The target is a cupin domain-containing protein.

Target sequence: MGKTGPDDDRGGDFSPVTAPQRAGERSVFACVSEVRPYRLMQGIVARAVHGEHVTVSVVDLEANLSMPEHRHLNEQVGVVLRGELTFTIGGETRRRRAGDMWVIPPGVPHHVVVGAEGCTVVESFAPPRTDWEDLERLEPGAGAWPG

Starting minibinder sequence: MNETLEEFLDFIKENSSDEEVVEIAEEFYEENGDDEEYEDMTYNDIIDAVAEKAEEEGKPELVESVYKVLSPLI

All structures and binding effects described here are computed, not measured.

True or false: changing the binder's Lys68 to Arg, Ser71 to Tyr and Leu73 to Ile boosts affinity? False; predicted affinity falls sharply. The mutant has no reliable pose. Ser71 sat against target Asp131, where a tyrosine ring may not fit, though any of the changes could be responsible.

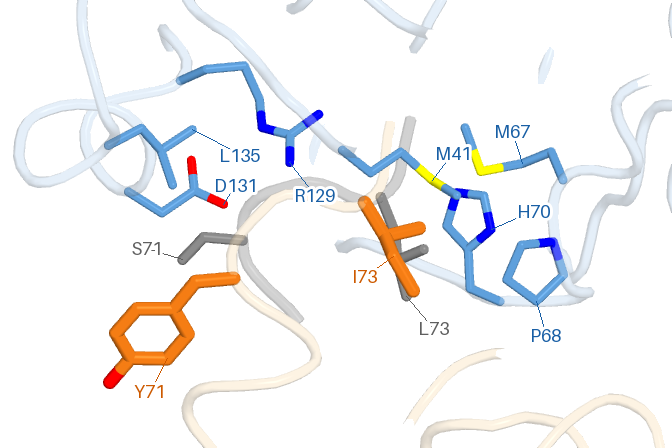
Leu73 to Ile and Ser71 to Tyr (old side chains gray, new orange), with target residues including Met67 and Asp131 in blue. Only one of the repeated predictions is pictured each time, with dashes for its possible hydrogen bonds; the text follows the consensus of the predictions, so the two can differ.

Does the mutant with Leu70 to Gln, Pro72 to Ser and Leu73 to Ser improve on the start? No, it is a large predicted regression, with no dependable pose. Polar serines probably cannot replace Pro72 against target Leu40 and Leu135, or Leu73 against target Met67, Pro68 and His70.

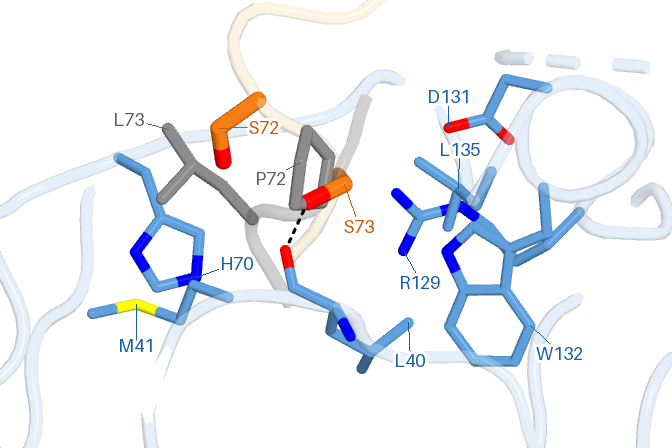
Leu73 to Ser and Pro72 to Ser, with target Leu40, His70 and Leu135.

Do Tyr43 to Phe, Ile47 to Ala and Asp48 to Glu make a better binder? Yes, by prediction, and this mutant becomes the current lead. Phe43 keeps tyrosine's contact with target Pro68 and its backbone hydrogen bond to target Glu69, so the hydroxyl seems dispensable. Positions 47 and 48 make no lasting contact, but Thr42 now reaches target Pro109, and Asn44 target His70.

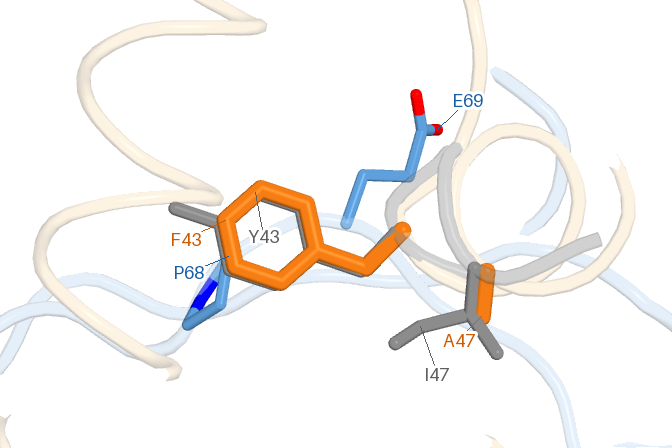
Tyr43 to Phe and Ile47 to Ala, with target Pro68 and Glu69.

Does the current lead gain or lose affinity with Ser17 to Gln, Thr42 to Arg, Asn44 to Glu and Pro72 to Lys? It loses much of its predicted affinity and cannot be reliably placed. Thr42 and Asn44 both hydrogen-bonded to target Arg71, which an incoming arginine might repel.

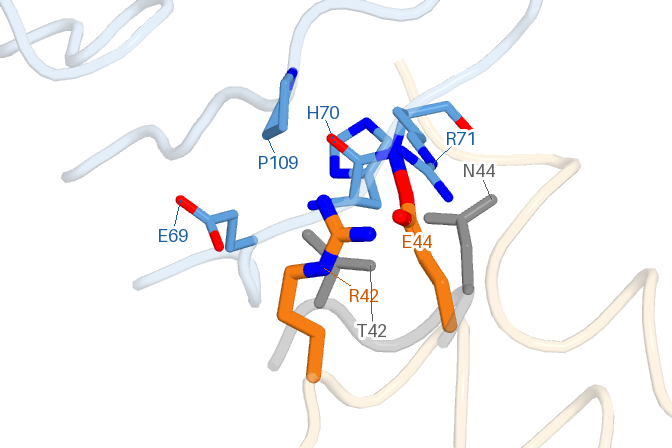
Asn44 to Glu and Thr42 to Arg, with target Glu69 and Arg71.

Are Glu7 to Ser, Ser17 to Lys, Glu39 to Asp and Ser71 to Ala predicted to strengthen or weaken binding? To strengthen it, so all are carried forward. Only position 71 steadily touches the target. Alanine gives up serine's hydrogen bond to target Asp131 but still rests there, keeping backbone bonds to target Arg129 and Trp132. These contacts do not explain the gain.

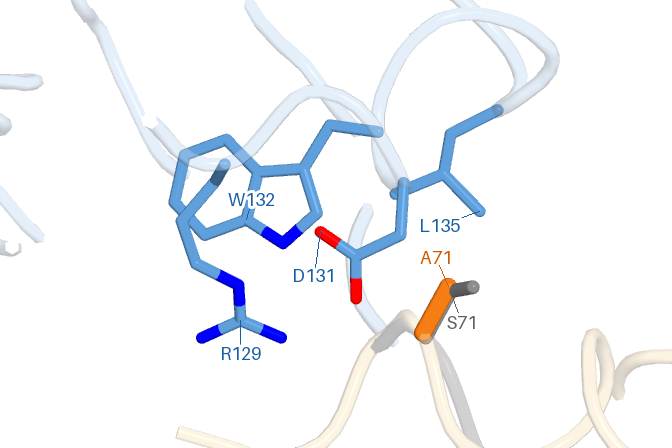
Ser71 to Ala, with target Arg129, Asp131 and Trp132.

True or false: Asn44 to Thr, Glu56 to Ser and Pro60 to Asp raise affinity? False; predicted affinity stays about level, and the current lead stands. Thr44 keeps the bond to target Arg71's backbone but leaves target His70. That arginine gains a salt bridge with binder Glu48 and loses its bond to binder Thr42, perhaps an even trade.

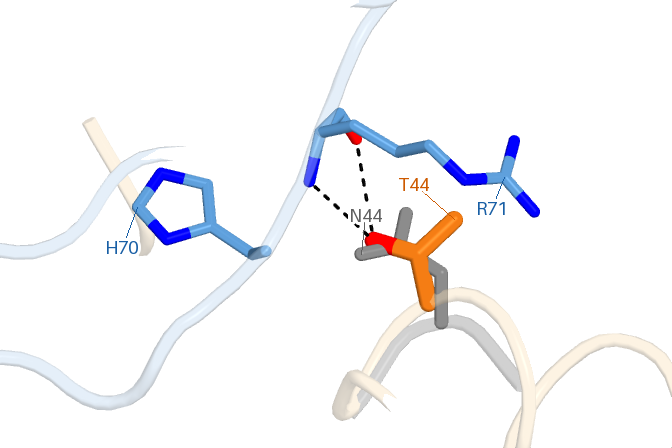
Asn44 to Thr, with target His70 and Arg71.

Do Glu14 to Arg, Asp45 to Leu and Ala71 to Asp improve binding? No, predicted binding is far worse, and no clear pose emerges. Leucine cannot form Asp45's salt bridge with target Arg71, and Asp71 would probably be repelled by target Asp131.

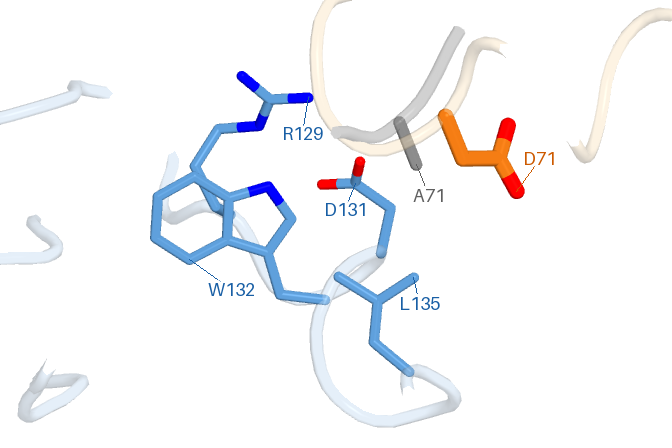
Ala71 to Asp, with target Arg129 and Asp131.

Is the mutant with Asn15 to His, Asn44 to Thr and Pro72 to His a better binder? Yes, it is predicted to be, and it becomes the current lead. His15 settles against target Met41, which asparagine only grazed. Binder His72 keeps proline's contacts with target Leu40 and Leu135 and adds a hydrogen bond to Leu40's backbone, something proline cannot donate. With Thr44 present, target Arg71 again trades binder Thr42 for Glu48. That accompanied no gain earlier, so the histidines are the likelier contributors.

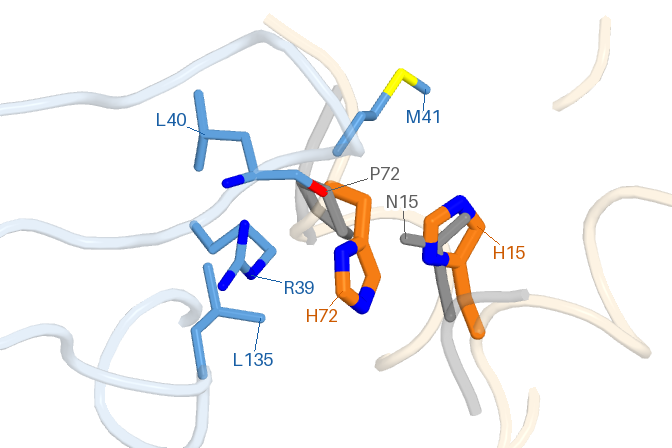
Pro72 to His and Asn15 to His, with target Leu40, Met41 and Leu135.

Is affinity gained or lost with Asp45 to Leu, Lys68 to Asn, Ala71 to Leu and Ile74 to Glu? The predicted loss is large, and the pose uncertain. The mutant removes the salt-bridge partners Asp45 and Lys68, and Glu74 would likely bury a charge among target Leu40, Val59, Met67, Phe125 and Trp132.

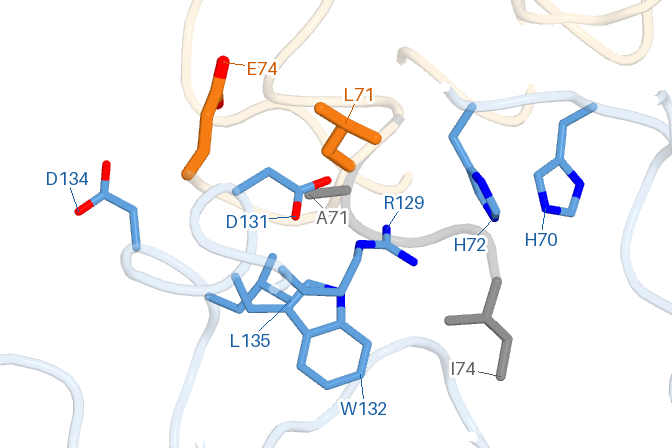
Ile74 to Glu and Ala71 to Leu, laid onto the earlier pose, with target His70 and Trp132.

Should Phe11 to Ile, Phe43 to Lys and Leu73 to Met strengthen or weaken binding? They are predicted to weaken it greatly, leaving no trustworthy pose. Losing the aromatic rings that lay against target Met41 and Pro68 plausibly contributes.

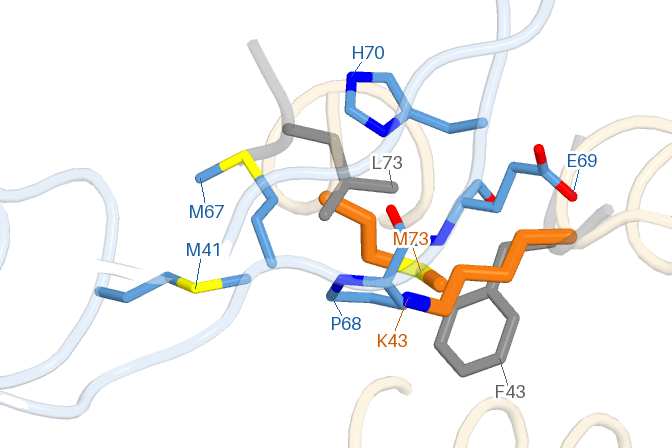
Leu73 to Met and Phe43 to Lys, laid onto the earlier pose, with target Met67 and Pro68.

True or false: Phe43 to Asn, Ala71 to Asn, His72 to Met and Leu73 to Ser boost affinity? False; computed affinity drops steeply, and no convincing complex forms. Phe43 and Leu73 both covered target Pro68, a nonpolar surface that small polar side chains probably suit poorly.

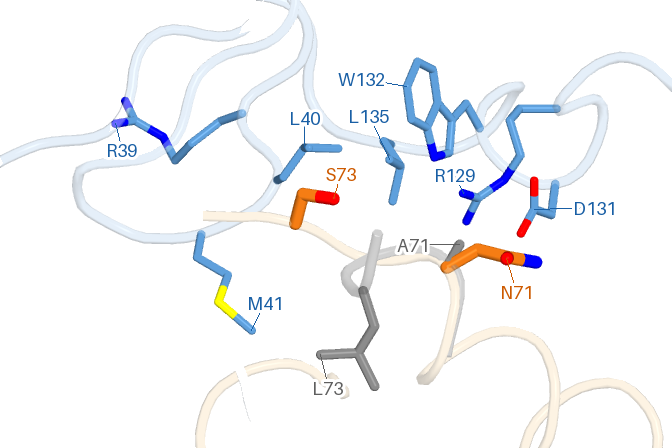
Leu73 to Ser and Ala71 to Asn, laid onto the earlier pose, with target Arg129 and Asp131.

Are His15 to Thr, Thr42 to Tyr, Lys68 to Arg and Ile74 to Val an improvement? No, they bring a large predicted regression. The shorter Val74 touches target Glu123 but loses target Val59, Met67 and Gln76, suggesting an underfilled pocket. Thr15 leaves target Met41, and the salt bridges from binder positions 48 and 68 disappear.

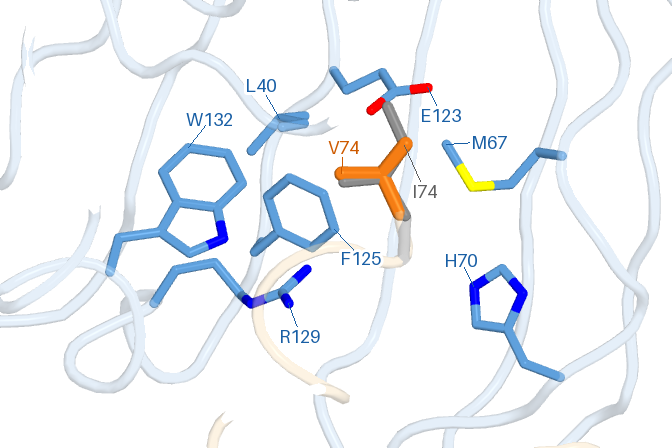
Ile74 to Val, with target Met67, Glu123 and Phe125.

Does the mutant with Phe43 to Leu, Ala71 to Arg, Leu73 to Asn and Ile74 to Val bind better than the current lead? No, it is modelled as far poorer, with its placement unresolved. Nonpolar contact probably shrinks, and Arg71 in the binder would put bulk and like charge near target Arg129.

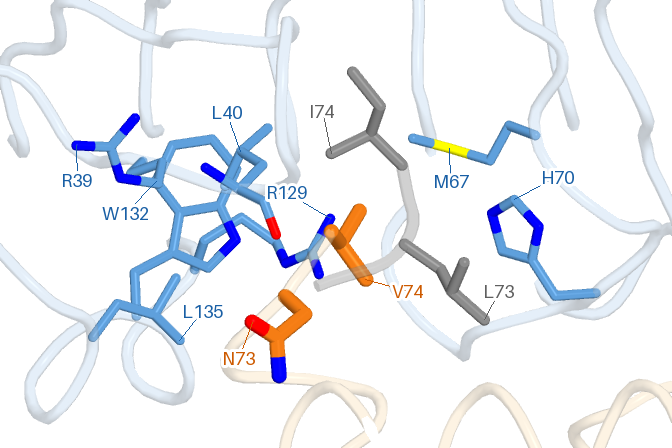
Ile74 to Val and Leu73 to Asn, laid onto the earlier pose, with target Met67 and His70.

Do Phe43 to Leu, Lys68 to Glu, Ala71 to Asn and Leu73 to Ile add or cost affinity? They cost a great deal of predicted affinity. Glu68 faces target Asp134 with like charge where a salt bridge stood. Leu43 and Ile73 both lose target Pro68, Ile73 also leaves target Met67, and Asn71 drops the backbone bond to target Arg129.

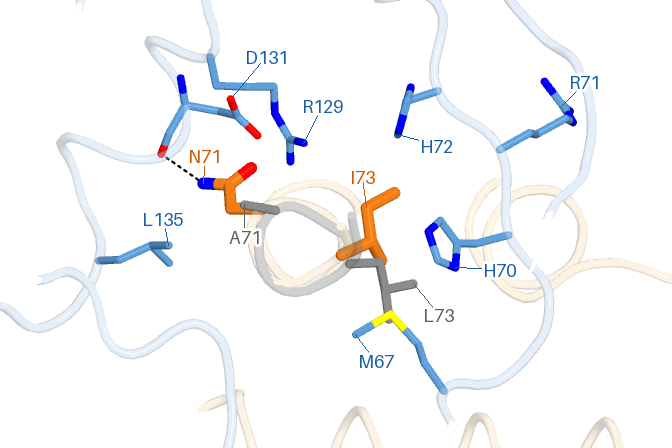
Leu73 to Ile and Ala71 to Asn, with target Met67, His70 and Arg129.

Will Phe43 to Trp, Ala71 to Gly and His72 to Ala strengthen or weaken binding? They are expected to weaken it severely, and no firm pose results. Glycine may loosen the binder's last helix, alanine lacks histidine's hydrogen-bonding ring, and tryptophan may be too large beside target Pro68.

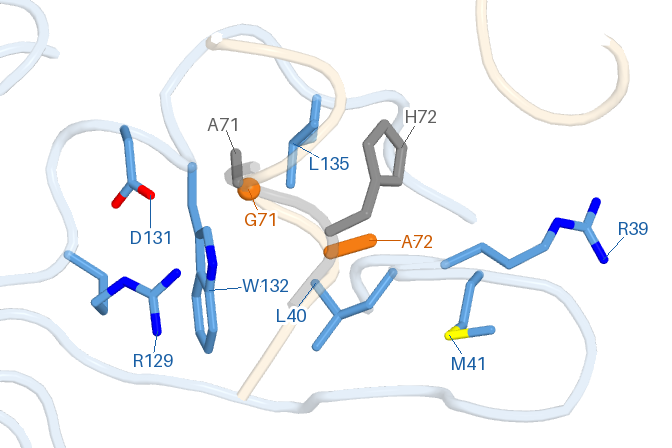
His72 to Ala and Ala71 to Gly, with target Leu40, Asp131 and Leu135.

True or false: Glu48 to Asp, Glu55 to Lys and His72 to Ile increase affinity? False; predicted affinity is much lower, and the binding mode unclear. Isoleucine's side chain cannot hydrogen-bond to target Leu40, and the shorter Asp48 may not reach target Arg71.

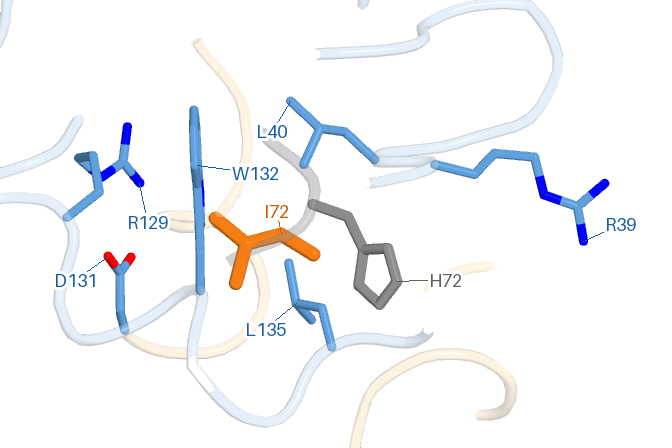
His72 to Ile, with target Leu40 and Leu135.

Does binding improve with Glu48 to Arg, Ala71 to Thr and Leu73 to Ala? No, the prediction is a major setback, without a credible pose. Arg48 would likely repel target Arg71, and alanine seems too small to cover target Met67 and Pro68.

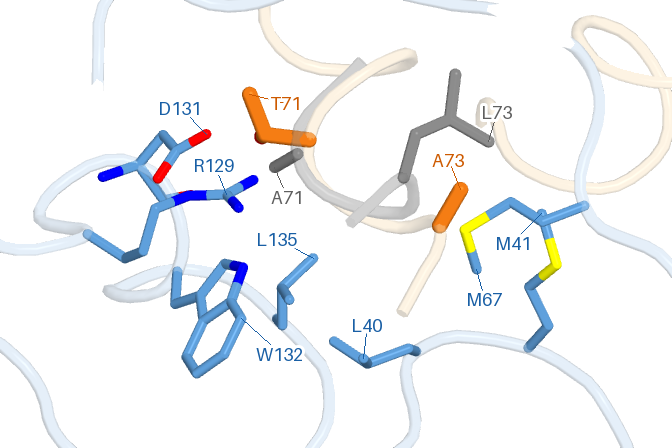
Leu73 to Ala and Ala71 to Thr, laid onto the earlier pose, with target Met67 and Asp131.

Do Asn2 to Ser, Ser16 to Ala and Tyr29 to Phe give a better binder? Yes, predicted binding improves, and the changes are kept. None of these positions holds a lasting target contact, but binder Lys17 now hydrogen-bonds to the backbone of target Asp134. The effect may be indirect, perhaps through the loop holding positions 16 and 17.

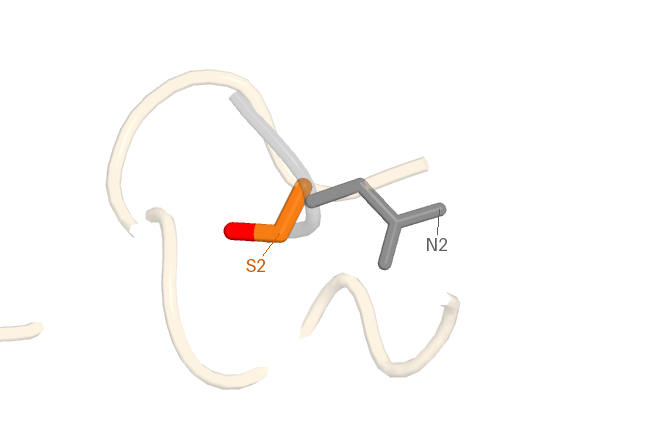
Asn2 to Ser, with no target residue close enough to draw.

Does the mutant with Glu48 to Lys, Lys68 to Leu and Ile74 to Val gain or lose affinity? It loses predicted affinity and is set aside. Salt bridges to target Arg71 and Asp134 go, although Leu68 finds target Asp131. Val74 again covers less of the nonpolar pocket, this time missing target Leu40 and Val59.

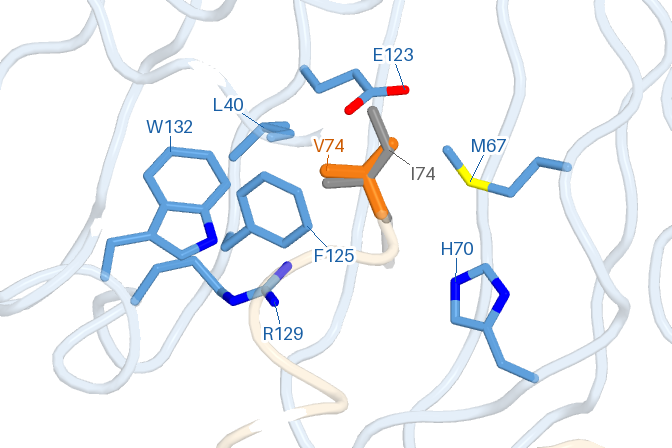
Ile74 to Val, with target Leu40, Met67 and Phe125.

The best design overall is the lead that gained Ser2, Ala16 and Phe29, and it is predicted to bind far better than the start, in a well-defined pose.

Final sequence: MSETLESFLDFIKEHAKDEEVVEIAEEFFEENGDDEEYDDMTFTDIAEAVAEKAEEEGKPELVESVYKVLAHLI

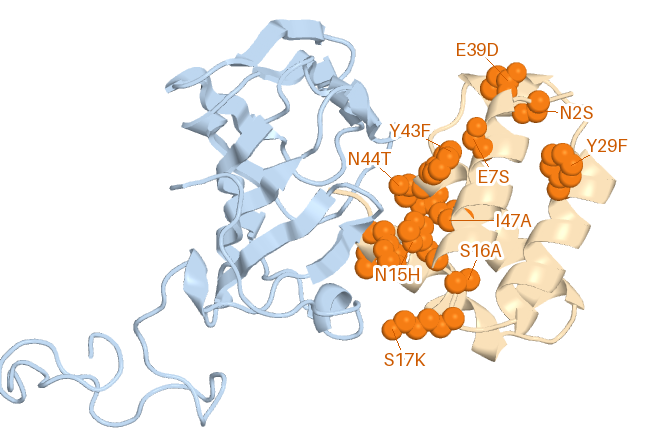
The final complex, target pale blue and binder pale orange, with side chains that differ from the start as orange spheres.

Since changes always came in groups, preferences at single positions are inferences. The predictions favor a binder anchored by its C-terminal residues. Ile74 fills the pocket of target Leu40, Val59, Met67, Phe125 and Trp132, and Leu73 covers target Met67, Pro68 and His70. Binder His72 combines packing with a hydrogen bond at target Leu40. Position 71 suits small alanine or serine, with its backbone bonded to target Arg129 and Trp132.

Around this anchor, the predictions favor Phe43 or tyrosine on target Pro68, and Phe11 and His15 on target Met41. They also favor complementary polar groups: Thr44 and the acidic Asp45 and Glu48 at target Arg71, and Lys17 and Lys68 at target Asp134. They disfavor removing or reversing the salt-bridging charges, shortening or charging Ile74, replacing Leu73, straying from histidine or proline at 72, and putting glycine or anything larger than serine at 71.